The target is sarcosine oxidase subunit gamma from Paracoccaceae, possibly just one domain of it: MTRRGGNCVPSLIAKTPLAGHWPETHGDLTLSEVALDRITSVAPFAGQDAALAQALKPLGLTMPAPGRFTEQGGAALVWTGRDQAFLIGPPLETAAAALTDQSDGWACLRLEGPGMADALARLVPLDLRAQAFPPGTVARTALGHINCILLRRAAAFEILVFRSMSRSAHAELAEAMKRLAARAAVQ

The starting design is a 65-residue minibinder: GKELTLDDLEDIEEKMYDEIRAEVKKKKDPEGKLSPQEFTDVTWDPMMELQKSYAFYRELIKRQQ

The site spans target strands carrying W106, R140, T141, N147 and F162, along with loops around D104, P125, H145 and S164. The binder meets it with two helices, the second supplying most of the contacts. Every structure and binding outcome here is a computed prediction, and none comes from an assay. Each design mutates the reference, meaning the best binder so far, and is compared with it.

True or false: R58N, in the binder's second helix, strengthens predicted binding?

Prediction: False; binding gets weaker. R58 only grazes the target's D104, G105 and R163, and the shorter asparagine holds no steady contact. Even a marginal contact may be worth having, so the starting design remains the reference.

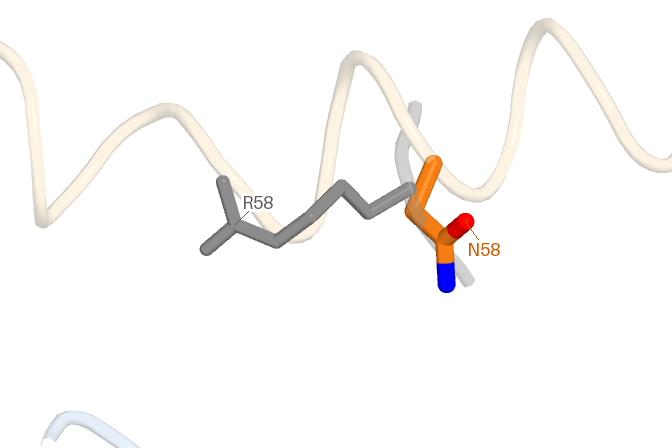
R58N, with the old binder laid onto the new pose and no target residue near enough to draw; close-ups show old side chains in gray, new ones in orange and target residues in blue. In every panel, a dashed line is a polar contact in that particular model; only those that persist from model to model count as bonds in the text.

Is any binding penalty expected from T40F, earlier in the same helix?

Prediction: Yes, a penalty. T40 rests on the target's T141, while phenylalanine also reaches R140, A142 and N147. Touching more residues need not mean fitting better, and the ring may be too bulky here. T40 stays.

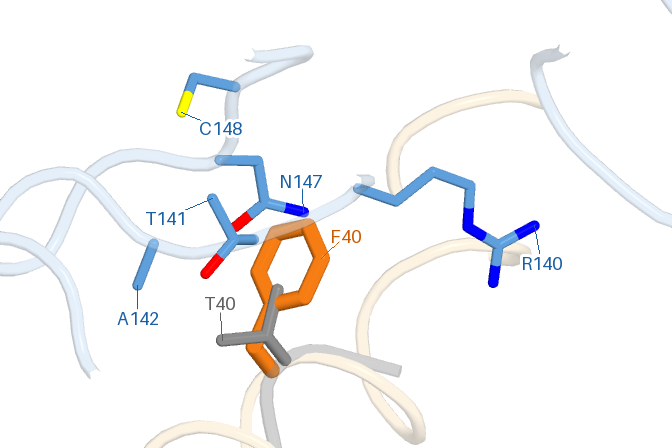
T40F beside target residues R140, T141, A142 and N147.

Will D11T, in the first helix, let the modelled binder engage the target more strongly?

Prediction: No, about as strongly. Neutral threonine gives up D11's salt bridge to the target's R167, while binder L6 picks up a contact with target I13. The bridge may be worth little, or the new contact may offset it. The reference is unchanged.

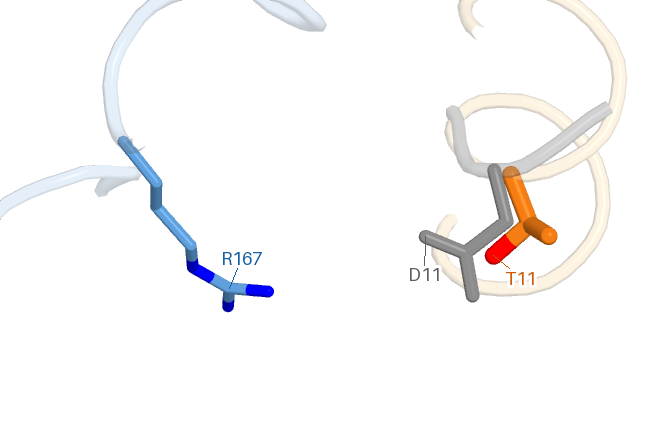
D11T and the target's R167.

Is a design with Q37E and Q51L, both in the second helix, likely to gain or lose predicted affinity?

Prediction: Likely to lose affinity. Q37 lies against the target's L126 and T141 and hydrogen-bonds to T141 and the R140 backbone; glutamate keeps only the L126 contact. L51 still touches target G105 and F162 and adds W106, but cannot make Q51's hydrogen bond to the G105 backbone. Both mutations remove an amide that can donate hydrogen bonds, so either could be responsible. Neither is kept.

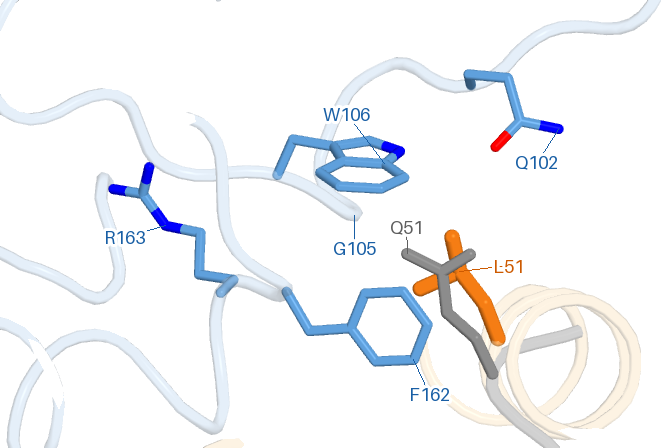
Q51L among target residues G105, W106 and F162.

True or false: T40V strengthens predicted binding?

Prediction: False; binding is essentially unchanged. Valine, close to threonine in shape, keeps the contact with target T141 and adds A142. Alongside T40F, this suggests that compact size matters more than the hydroxyl. The reference keeps T40.

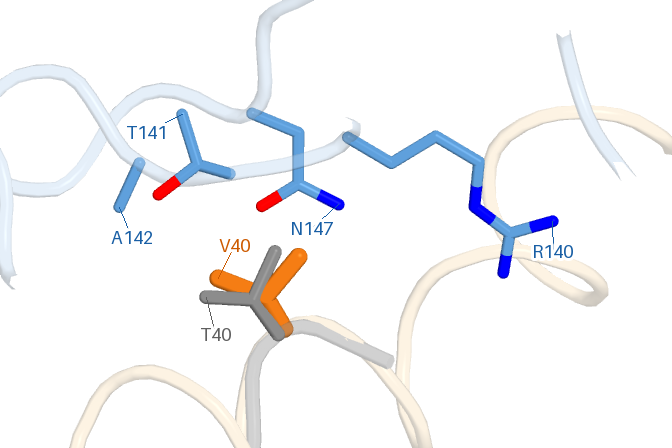
T40V next to the target's T141 and A142.

Is any binding penalty expected from E59D and K62R, near the end of the second helix?

Prediction: None, and no bonus either. The shorter D59 no longer sits close to the like-charged target D104, and R62 preserves K62's salt bridge to that residue. Both swaps conserve charge, which may explain their small combined effect. They are not carried forward.

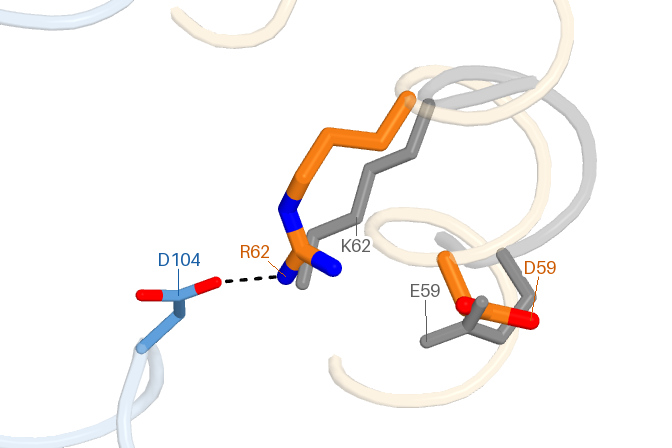
E59D and K62R with the target's D104.

Will D11E let the modelled binder engage the target more strongly?

Prediction: No, about as strongly. Glutamate retains the charge but makes no steady bridge to target R167. Two different replacements now lose that bridge at no evident cost, suggesting it is dispensable. D11 stays.

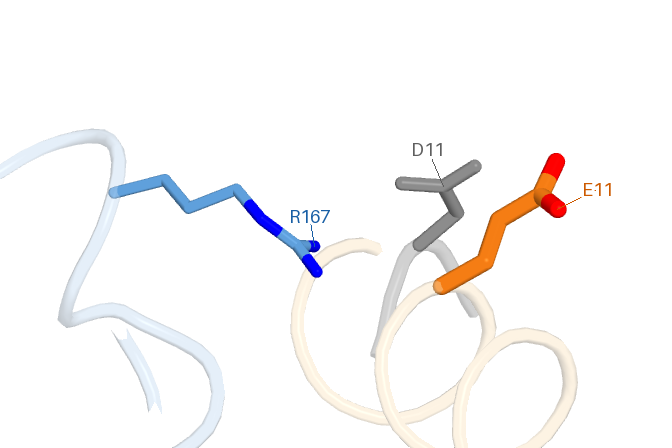
D11E and the target's R167.

Is a design with Q37M and W44D likely to gain or lose predicted affinity?

Prediction: Likely to lose a great deal. In the reference, W44 projects from the second helix onto the target's R140, N147, C148 and I149. Aspartate replaces that broad ring with a small charge, and methionine lacks Q37's hydrogen-bonding amide. The model cannot place this binder reliably, so its contacts are unknown and the loss cannot be divided between the mutations. Both are dropped.

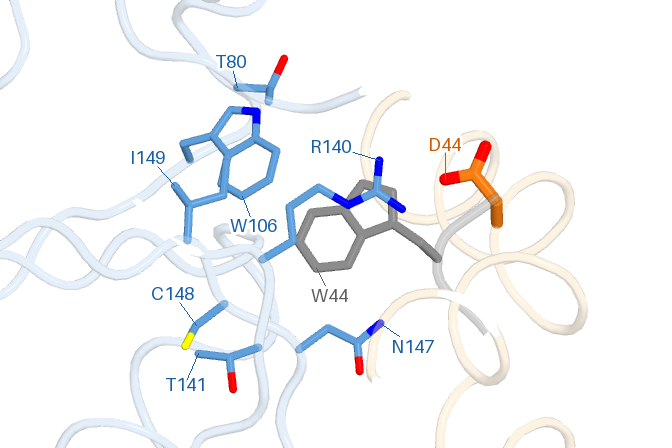
W44D laid onto the earlier design's pose, near target residues R140, N147, C148 and I149.

True or false: Q37E together with W44E strengthens predicted binding?

Prediction: False; binding gets weaker. E44 and binder D41 form salt bridges with target R140, and E37 touches W79 and R140. However, the tryptophan's broad packing disappears, as does Q37's hold on target L126 and T141. The new charge pairs apparently cannot replace what is lost, and the reference stands.

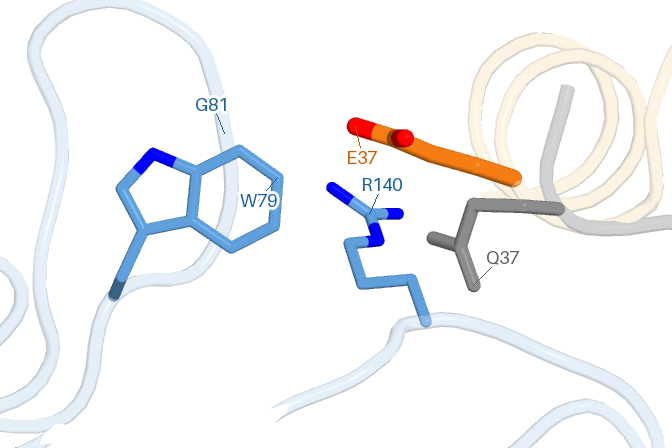
Q37E near the target's W79, G81 and R140, with the old binder laid onto the new pose.

Is any binding penalty expected from R58E?

Prediction: Yes, a penalty. Glutamate merely brushes the target's D104 and R163, with no salt bridge to the arginine, although binder I61 gains a contact with target L12. Like asparagine, it is shorter than arginine and may cover this patch poorly; repulsion from D104 could add to the cost. R58 stays.

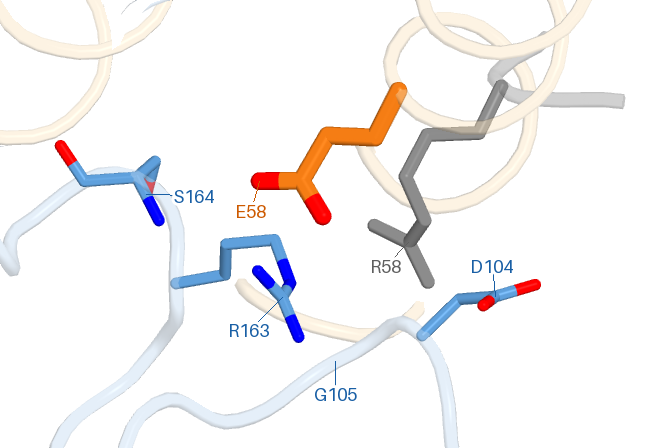
R58E beside target residues D104, G105 and R163.

Will R21F, in the first helix, let the modelled binder engage the target more strongly?

Prediction: No, less strongly. Both side chains lie against the target's H145, but only arginine hydrogen-bonds to its backbone. That lost bond is a plausible cause, though binder W44 also replaces M48 against target W106. R21 is retained.

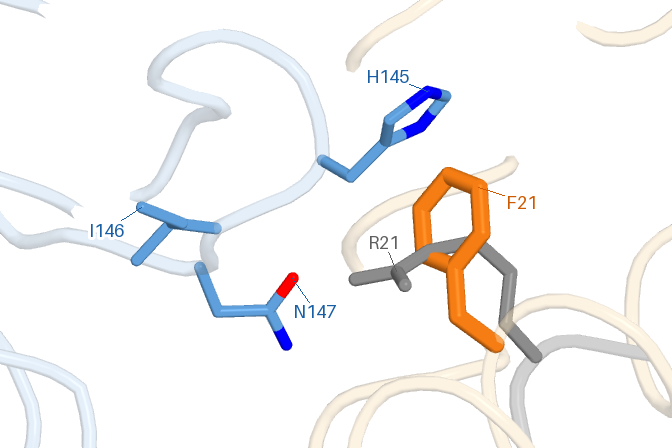
R21F with the target's H145, I146 and N147.

Is a design with P36K and R58Y, toward opposite ends of the second helix, likely to gain or lose predicted affinity?

Prediction: Likely to gain a great deal. K36 keeps proline's contact with target P125 and adds a hydrogen bond to the G144 backbone. Y58 settles against target D104 and R163, which arginine only skimmed, probably helped by its flat ring. The pose shifts too: binder W44 reaches F162, M48 reaches F86 and Q51 reaches W106, while E14 loses its bond to target S168 and R21 loosens from H145. The credit belongs to the pair, and this design becomes the reference.

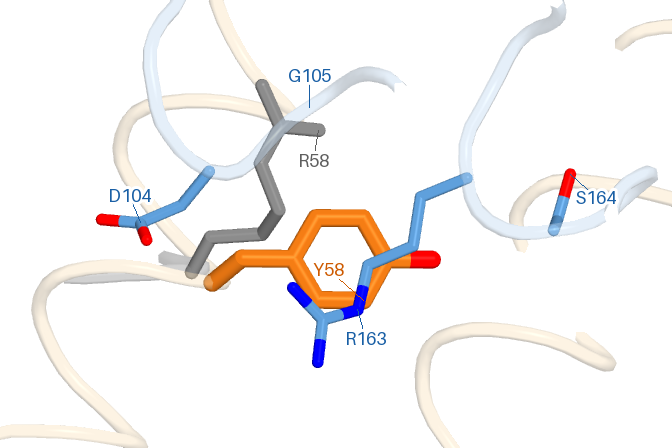
R58Y near target residues D104 and R163, with the old binder laid onto the new pose.

True or false: K36V strengthens predicted binding?

Prediction: False; binding is essentially unchanged. Valine keeps the contact with target P125 but loses the bond to G144, so that bond seems unnecessary. The earlier gain may therefore come from Y58, from removing proline, or from both. K36 stays.

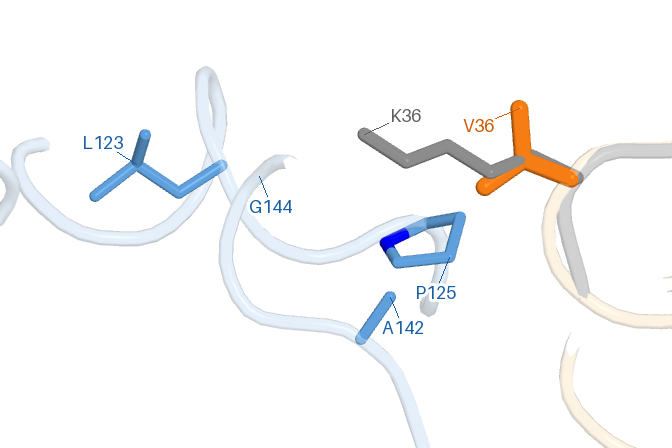
K36V beside the target's P125 and G144.

Is any binding penalty expected from M48L, midway along the second helix?

Prediction: None, and no bonus either. M48 touches the target's F86 and W106, whereas leucine keeps only W106. Elsewhere, binder D45 gains a salt bridge to target R140 and Y17 loses contact with M165. Either hydrophobic side chain appears adequate, and the reference keeps methionine.

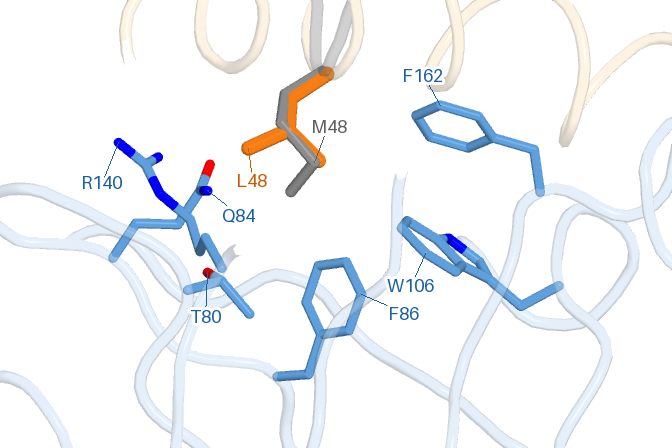
M48L among target residues F86, W106 and F162.

Will Y17F and R21N, a turn apart in the first helix, let the modelled binder engage the target more strongly?

Prediction: No, less strongly. F17 sits on the target's F162 and M165 just as tyrosine does, and N21 loses R21's faint contact with H145 and N147. Binder E10 loses a salt bridge to target R163, while Y54 and Y58 gain contacts with it. These mixed changes do not clearly explain the loss, and neither mutation is kept.

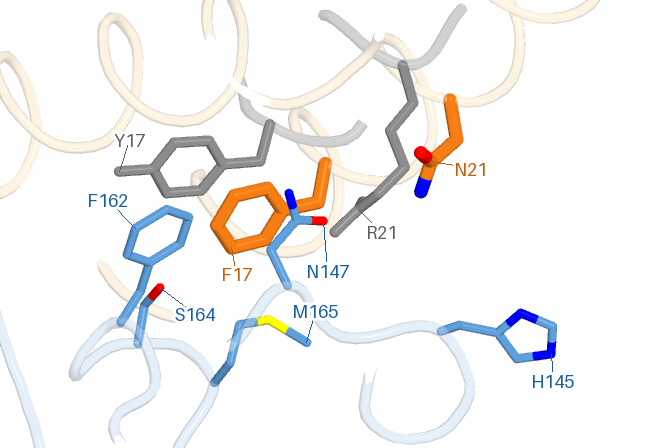
Y17F and R21N near the target's H145, N147, F162 and M165.

Is a design with K36E and T40F likely to gain or lose predicted affinity?

Prediction: Likely to lose a great deal. E36 still touches target P125 but cannot donate lysine's bond to the G144 backbone. F40 leaves target T141, lying on A142, H145 and N147. The pose shifts, and binder W44 loses N147 and F162 while gaining W106. Since T40F alone is unfavorable in the starting design, bulk is a likely contributor, though the new negative charge may also matter. The reference stands.

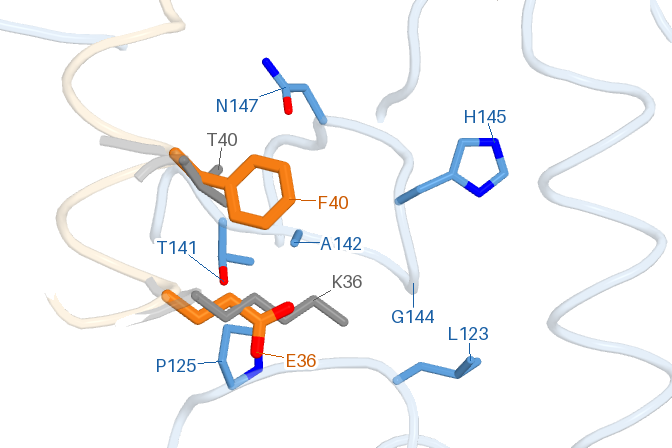
K36E and T40F with target residues P125, T141, A142, H145 and N147.

True or false: A55I, in the second helix, strengthens predicted binding?

Prediction: True, binding improves. Alanine touches only the target's Q102, while isoleucine also reaches G105, probably filling spare room beside that loop. As the pose shifts, binder Y17 hydrogen-bonds to the backbone of target H145 and N147, and R21 returns to H145. Binder E10 loses its salt bridges to target R163 and R167, and E13 its bond to S164, yet the balance is favorable. This design becomes the reference.

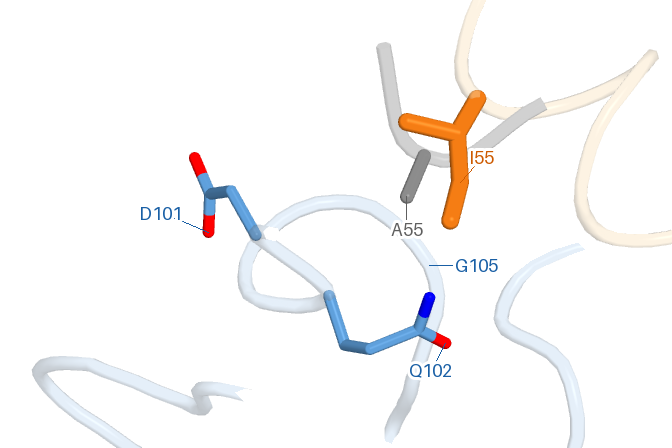
A55I beside the target's D101, Q102 and G105.

The best design overall carries P36K, A55I and R58Y, has a confidently modelled interface, and is predicted to bind far better than the start: GKELTLDDLEDIEEKMYDEIRAEVKKKKDPEGKLSKQEFTDVTWDPMMELQKSYIFYYELIKRQQ

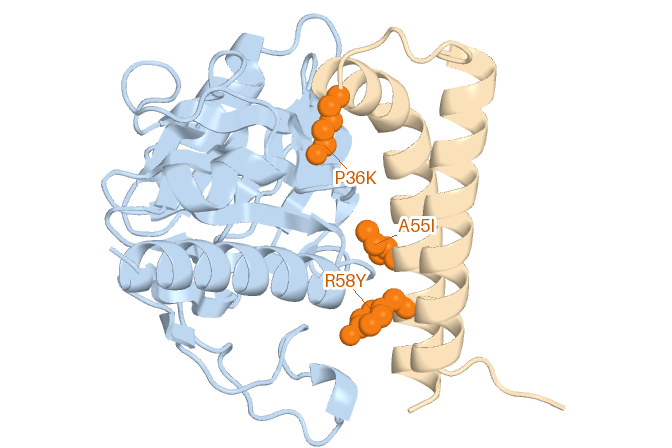
The final complex, with the target in pale blue, the binder in pale orange and side chains that differ from the start as orange spheres.

The predictions favor a second helix with a hydrophobic middle: W44 on the target's N147, C148 and I149, and methionine or leucine at 48 against W106. They favor glutamines at binder positions 37 and 51, bonding to target T141 and the R140 and G105 backbones, although these glutamines and W44 are only ever replaced in paired mutations. Position 40 suits compact threonine or valine, and 36 accepts lysine or valine against target P125. Farther along, the best design covers the target's Q102–G105 loop and R163 with isoleucine at 55 and tyrosine at 58, and a positive side chain at 62 pairs with D104.

On the first helix, the predictions favor keeping Y17 over target F162 and M165 and R21 beside H145, while the salt bridge from position 11 appears optional. They disfavor phenylalanine at 21 or 40, asparagine or glutamate at 58, and designs that trade Q37 and W44 for combinations with an acid at 44.